# Designing a nanobody against a Strongyloidea saposin B-type protein

The starting design is a 123-residue nanobody that sits against a helical patch on its target, a saposin B-type domain-containing protein from Strongyloidea. All the structures and binding outcomes here are computed predictions, and none comes from a lab measurement.

The target, possibly one domain of the full protein: MQTLLTTISSILLALSSAQKDGMMCSFCMTIVANTQDAYGPAIENTTDLELLRYFQKECPRYAVKSTMLAGECEYLVSEHPLVFFRDLRTGKSPLDTCMDCGSC

The starting nanobody: DVQLVESGGGLVQPGGSLRLSCAASGFTFSSYSMGWFRQAPGKEREFIGGISKNGLFTYYAVSVKGRFTISRDNSKNTLYLQMNSLRPEDTAVYYCAARRRPVGFSASAYDYWGQGTLVTVSS

The predicted pose of the binder on its target:
Amino acid sequence: MQTLLTTISSILLALSSAQKDGMMCSFCMTIVANTQDAYGPAIENTTDLELLRYFQKECPRYAVKSTMLAGECEYLVSEHPLVFFRDLRTGKSPLDTCMDCGSC
Amino acid sequence: DVQLVESGGGLVQPGGSLRLSCAASGFTFSSYSMGWFRQAPGKEREFIGGISKNGLFTYYAVSVKGRFTISRDNSKNTLYLQMNSLRPEDTAVYYCAARRRPVGFSASAYDYWGQGTLVTVSS
Repeated sequence: MQTLLTTISSILLALSSAQKDGMMCSFCMTIVANTQDAYGPAIENTTDLELLRYFQKECPRYAVKSTMLAGECEYLVSEHPLVFFRDLRTGKSPLDTCMDCGSC
Repeated sequence: DVQLVESGGGLVQPGGSLRLSCAASGFTFSSYSMGWFRQAPGKEREFIGGISKNGLFTYYAVSVKGRFTISRDNSKNTLYLQMNSLRPEDTAVYYCAARRRPVGFSASAYDYWGQGTLVTVSS
């Protein structure tokens, strides 16, 4: 009885966690794709400071349409700047970038 | 016991400047996003600007963008609002507020609030 209830609770927590990760993953991939579109191949020549300045302008612009998208933008730059900027410059796919940052 | 204490309010003429401070205690200031709100008599509290926990991202209401500047000093647990080119419609009680989440403009999203400081812009 208790083992079954514990197993059911773990499954429900896992499902809730996967749903949350899916939303964050989608927001992250949108941000990566938009950045790749904005820079094209020139992104490989950017510095960390140049990318930071770009996102300082871009993250607030996302808030006009979606505060959750802006929040993910802020999170990536604030919590994972080294990994995020490295993967942007090396041309990793949106999915691979966002897996490396923990959003997917 | 969390406290947010605003200061620096007062009477100023149109076109003038004023700097507000918000001293924080009782929580880890550097872990919170901060916002400034204002409430004019008979009106609802309005979001005027916000700043991320590390200070890298700032947000402004259209009515104040270009005139007001938000900053923070995490080593002093203090939030600031520099108000320039003040207008009579800026007259309000100004509140600082703190939230754990990085972005949000609704007053209901903020966990902690100050008592407010009155700013009066009048000739």

Residues are numbered straight along each chain, without an antibody numbering scheme, and every replacement is in the binder.

The binder meets the target with its CDR2 and CDR3 loops. In CDR2, K53 forms a salt bridge with target E79, N54 hydrogen-bonds to target S78, and L56 makes a backbone hydrogen bond to target Q56. The ring of binder F57 rests against target Q56, C59, E74 and V77, while binder Y59 lies over target P60 and A63 and hydrogen-bonds to E74. In CDR3, P102 meets target G71, and F105 leans on target A63 and T67.

Each candidate is built from the baseline, meaning the best design so far, and compared with it.

1. Does F57P reduce the binder's predicted affinity for the target? Yes, it reduces it. The phenylalanine covers target Q56, C59, E74 and V77, whereas the proline candidate cannot be placed reliably. Proline removes the aromatic ring and constrains the backbone, and either change could be responsible.

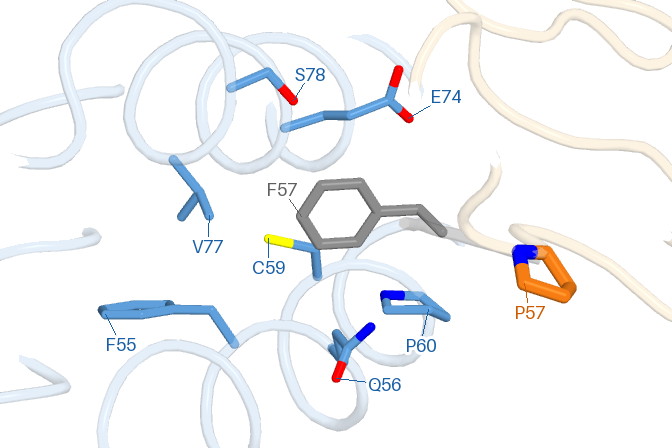
F57P laid onto the baseline's pose, with the old side chain in gray, the new one in orange, and target residues including Q56, C59, E74 and V77 in blue. Each close-up shows one of several predicted models, with close polar atoms joined by dashes; only those that persist from model to model count as bonds in the text.

2. What happens to binding if we go with F57I and Y59V? It is predicted to get weaker. Smaller, branched side chains replace both rings, and valine has no hydroxyl to continue the tyrosine's hydrogen bond to target E74. No dependable pose emerges, and the effects of the two replacements cannot be separated.

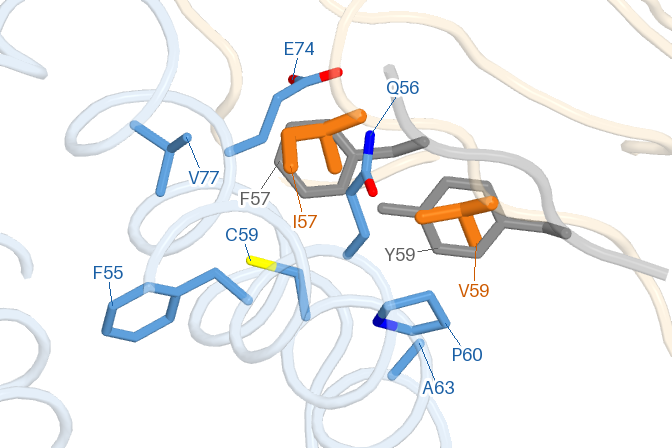
F57I and Y59V beside target Q56, C59, P60, A63, E74 and V77.

3. Does the F57K candidate show enhanced affinity over the baseline? No, its predicted affinity is diminished, and its position on the target is uncertain. Lysine could in principle pair with target E74, but a flexible, charged chain is probably a poor substitute for a ring lying against target C59 and V77.

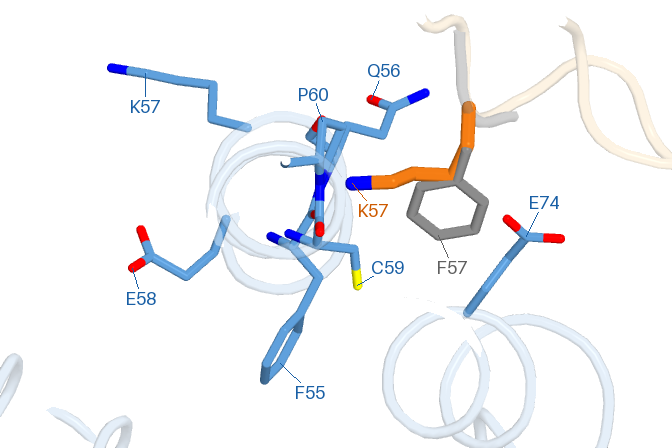
F57K overlaid on the baseline's pose, near target Q56, C59, P60 and E74.

4. Does F57L lower the binder's affinity? Yes, the computed affinity drops. Leucine keeps the position hydrophobic, yet the candidate finds no convincing fit. This suggests that the surface around target C59 and V77 suits the flat shape of phenylalanine as well as its oily character.

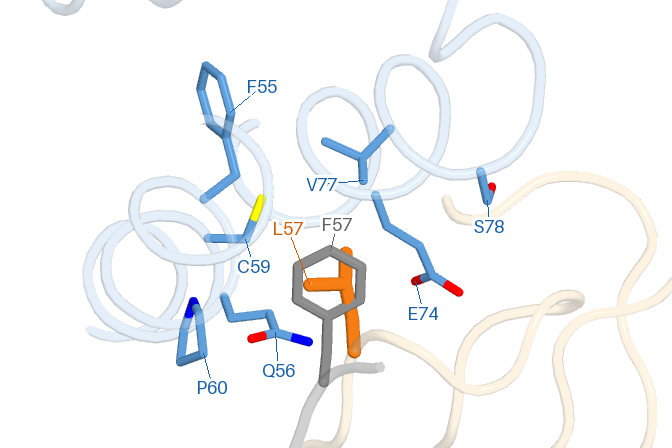
F57L with target F55, Q56, C59, E74 and V77 around it.

5. What does L56H do to binding? Binding is expected to weaken. The leucine's link to target Q56 is a backbone hydrogen bond, which histidine could also make, so that contact does not explain the loss. The new pose is too uncertain to offer another reason.

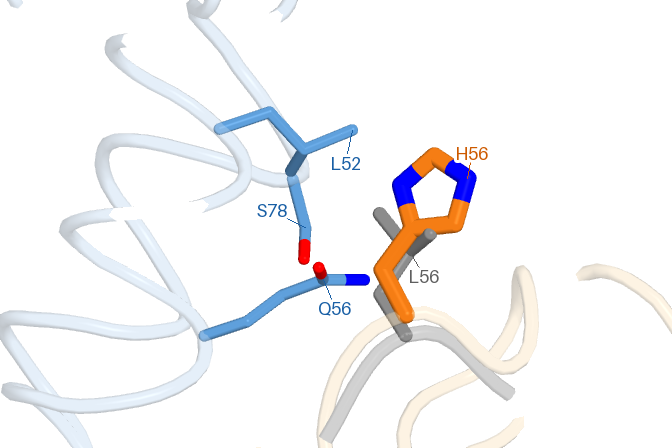
L56H next to target L52, Q56 and S78.

6. Is affinity enhanced in a candidate carrying Y59A and P102D? No, the modelled affinity is diminished, and the binder has no clear placement. Alanine lacks the ring that covers target P60 and A63 and the hydroxyl that reaches E74. Aspartate puts a charge where proline meets target G71. Either replacement could account for the result.

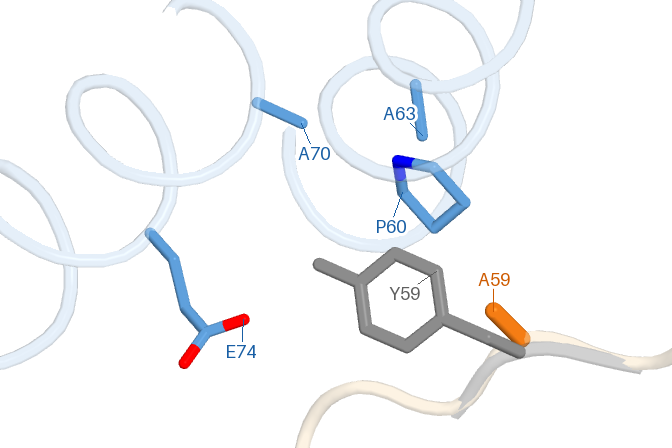
Y59A superimposed on the baseline's pose, with target P60, A63, A70 and E74.

7. Do N54H and F57W together reduce affinity for the target? Yes, they are predicted to reduce it. Both enlarge a side chain already in contact, the asparagine at target S78 and the phenylalanine beside target V77. Crowding is plausible, but with paired replacements and no trustworthy pose, it remains a guess.

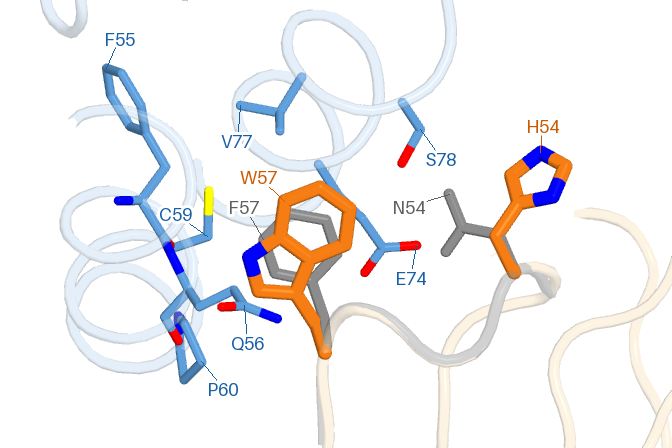
N54H and F57W laid onto the baseline's pose, near target Q56, C59, E74, V77 and S78.

8. What happens to binding with F105H? It is predicted to improve, and this candidate becomes the baseline. Phenylalanine rests against target A63 and T67, while histidine rests against T67 alone. A more polar ring may suit the neighboring threonine, although no new hydrogen bond appears and the contacts do not clearly explain the gain.

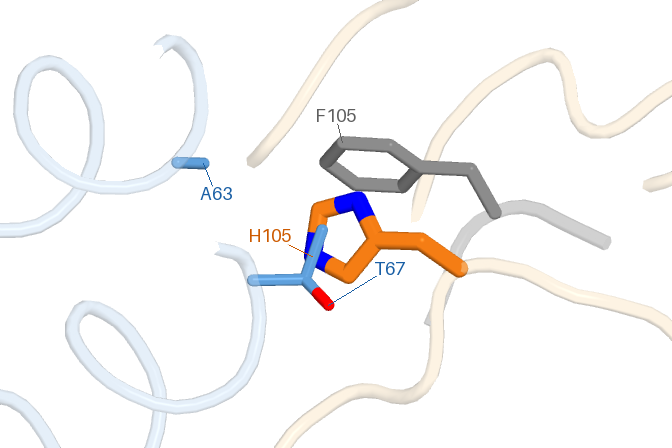
F105H alongside target A63 and T67.

9. Does the F57E candidate bind more tightly than the baseline? No, its computed affinity is greatly diminished. In this baseline, binder F57 touches target F55 as well as Q56, C59, E74 and V77, while the glutamate candidate has no reliable pose. A negative charge probably fares badly on a partly hydrophobic patch that already includes the acidic target E74.

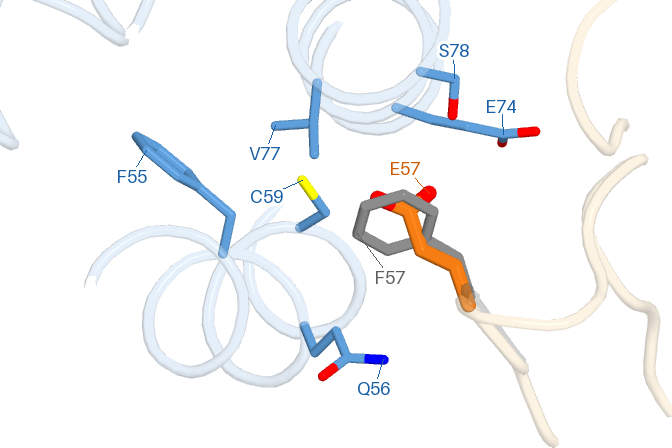
F57E overlaid on the baseline's pose, among target F55, Q56, C59, E74 and V77.

10. Does G104E reduce the binder's affinity for the target? No, it raises the predicted affinity. Glycine makes no lasting contact, whereas glutamate lies against target T67 and hydrogen-bonds to it. The likely benefit is a side chain with enough reach to engage that polar residue. The baseline now carries both G104E and F105H.

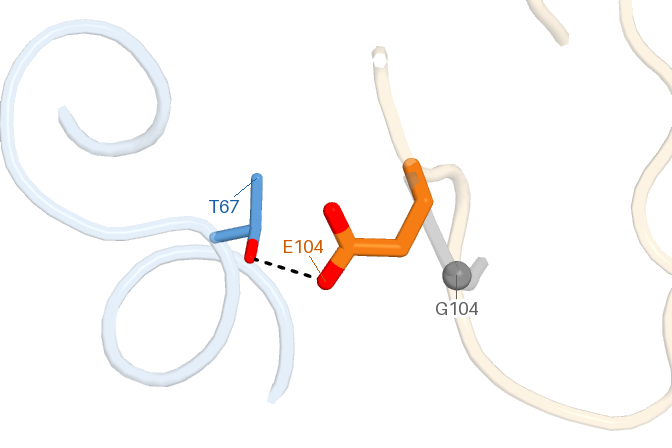
G104E next to target T67.

11. How does binding change if we choose K53R and Y59K? It is expected to get much weaker, and the pose becomes uncertain. Binder K53 only brushes target E79 in this baseline, and arginine preserves its charge. Binder Y59 covers target P60, A63 and E74 and hydrogen-bonds to E74, so losing it is the likelier cause, though this pair cannot establish that.

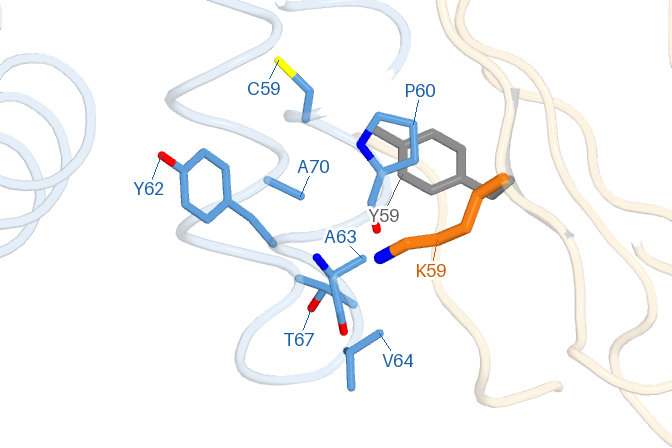
Y59K superimposed on the baseline's pose, near target P60, Y62, A63 and T67.

12. Does E104T enhance affinity relative to the baseline? No, the modelled affinity falls sharply. Glutamate presses against target T67 and hydrogen-bonds to it, while threonine only grazes it. Threonine can form hydrogen bonds too, but it seems too short to make this one.

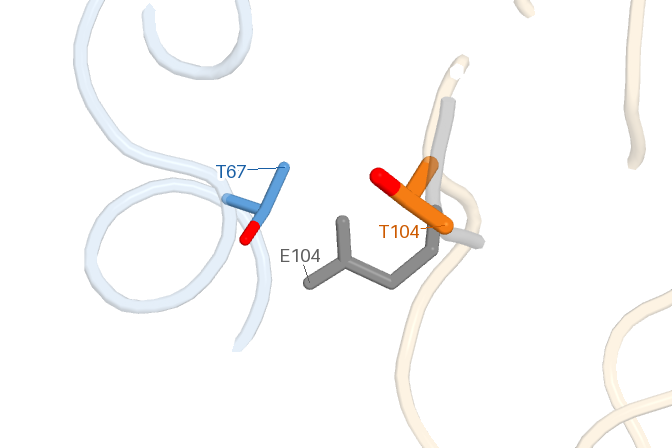
E104T beside target T67.

13. Do T58K and R99S cost the binder affinity? Yes, the predicted loss is large. Threonine and lysine at binder position 58 both make only glancing contact with target P60, and neither arginine nor serine at binder position 99 engages the target steadily. The contacts leave this result unexplained.

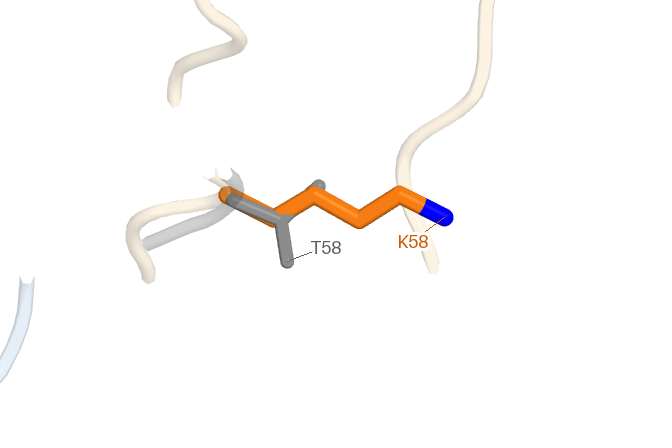
T58K, with no target residue close enough to be drawn.

14. What happens to binding if we go with E104Q and H105F? Nothing really: predicted binding is roughly unchanged, so the baseline keeps E104 and H105. Glutamine retains the hydrogen bond to target T67 but loses the close packing. Histidine, which in this baseline rests on target A63, gives way to a phenylalanine touching both A63 and T67. The replacements may each be neutral, or they may offset one another.

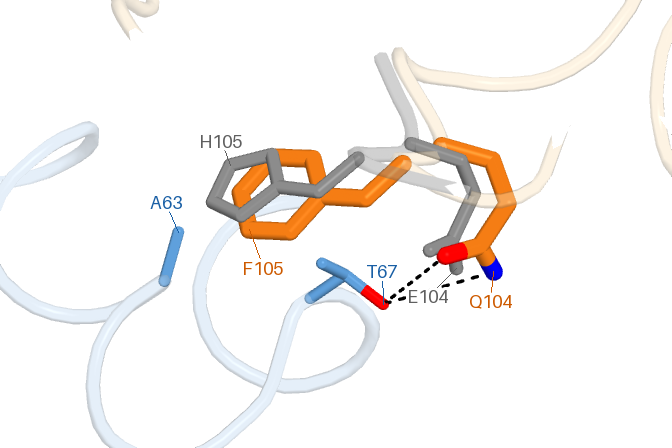
E104Q and H105F with target A63 and T67.

15. Does the L56N candidate show higher affinity than the baseline? No, its expected affinity is far lower. The baseline has a backbone hydrogen bond to target Q56, but the asparagine candidate cannot be positioned with any certainty. Since histidine also does worse here, leucine's shape or hydrophobicity may help support this part of CDR2.

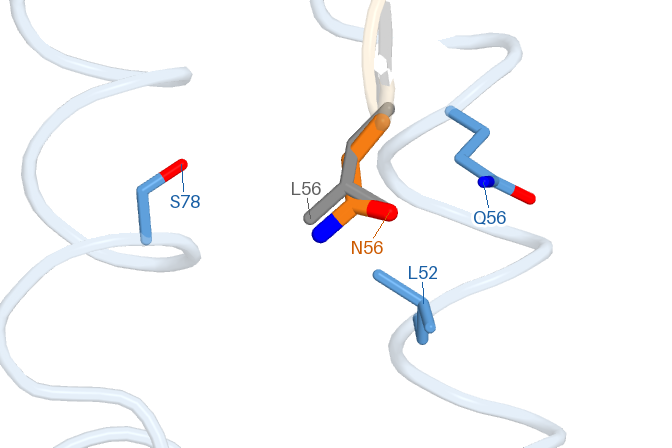
L56N near target L52, Q56 and S78.

16. Do N54D and H105F reduce the binder's affinity? No, they raise the computed affinity, and both join E104 in the baseline. Aspartate keeps the hydrogen bond to target S78, and the restored phenylalanine spans target A63 and T67 where histidine meets only A63. A charged acceptor might strengthen the bond to the serine, but N54D is not tested alone, so the gain belongs to the pair.

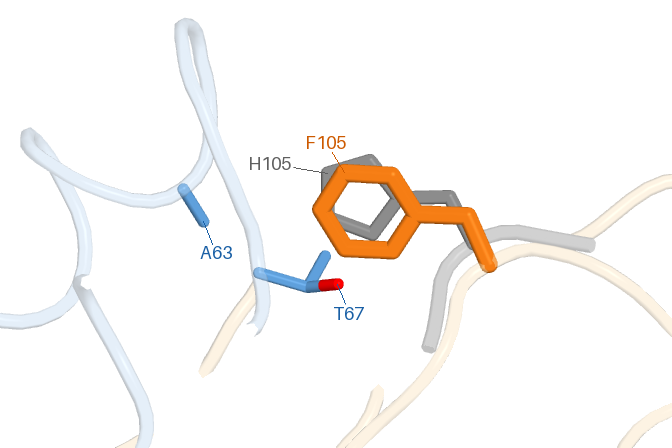
H105F beside target A63 and T67.

17. What becomes of binding with E104R? It is predicted to get much weaker. Arginine lies against target T67 and hydrogen-bonds to it, as glutamate does, so the contacts alone do not explain the drop. The reversed charge or the extra bulk may be responsible.

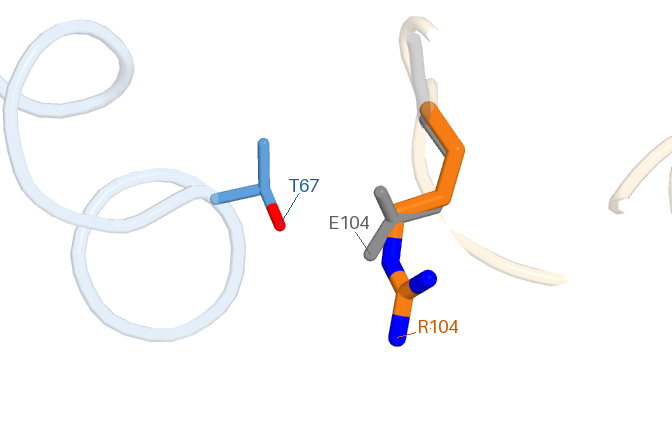
E104R alongside target T67.

18. Does the S52K candidate show enhanced affinity over the baseline? No, its predicted affinity is greatly diminished. Binder S52 makes only marginal contact with target E74. Lysine offers that glutamate an opposite charge, yet no well-defined complex results, perhaps because there is too little room for such a long side chain.

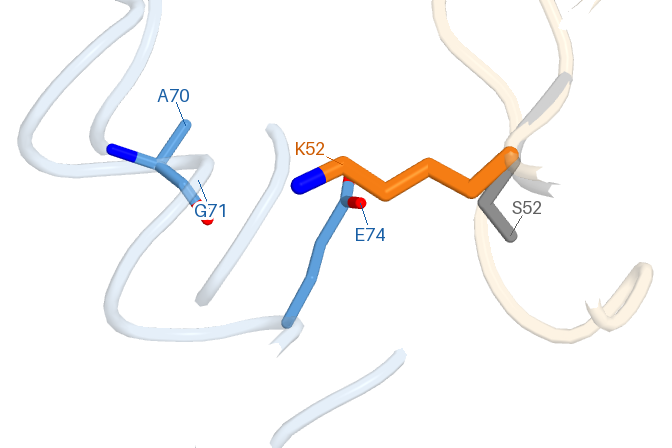
S52K laid onto the baseline's pose, near target A70, G71 and E74.

The best design overall is candidate 16, which is predicted to bind far better than the starting nanobody. It differs from the start by N54D and G104E, since binder position 105 has returned to phenylalanine. Its interface is modelled with confidence, though whether it really binds is unknown.

The final nanobody: DVQLVESGGGLVQPGGSLRLSCAASGFTFSSYSMGWFRQAPGKEREFIGGISKDGLFTYYAVSVKGRFTISRDNSKNTLYLQMNSLRPEDTAVYYCAARRRPVEFSASAYDYWGQGTLVTVSS

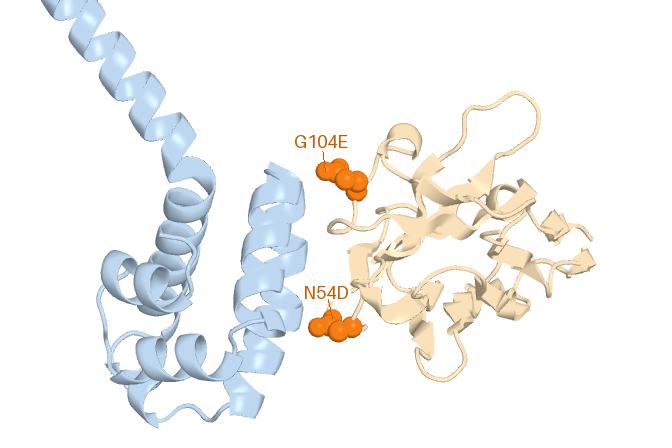
The whole final complex, with the target in pale blue, the binder in pale orange, and the side chains changed by N54D and G104E as orange spheres.

Against this target, the predictions favor an aromatic center in CDR2. Binder F57 covers target F55, Q56, C59, E74 and V77, and proline, lysine, leucine and glutamate each do worse there. Binder Y59 supplies a ring for target P60 and A63 and a hydrogen bond to E74. Every candidate lacking it does worse, although each also carries another replacement.

Around that center, the favored binder has K53 for a salt bridge to target E79, a small hydrogen-bonding residue such as D54 facing target S78, and L56 beside target Q56. In CDR3, it keeps P102 against target G71 and uses E104 to reach target T67. Glutamine may also serve at binder position 104, though it is tested only in a pair. Position 105 carries a ring near target A63 and T67, with no settled preference between phenylalanine and histidine.

The predictions argue against charge or an aliphatic substitute at binder position 57, histidine or asparagine at 56, lysine at 52, and glycine, threonine or arginine at 104. They favor leaving the CDR2 rings in place and refining the polar contacts at the edges of the site.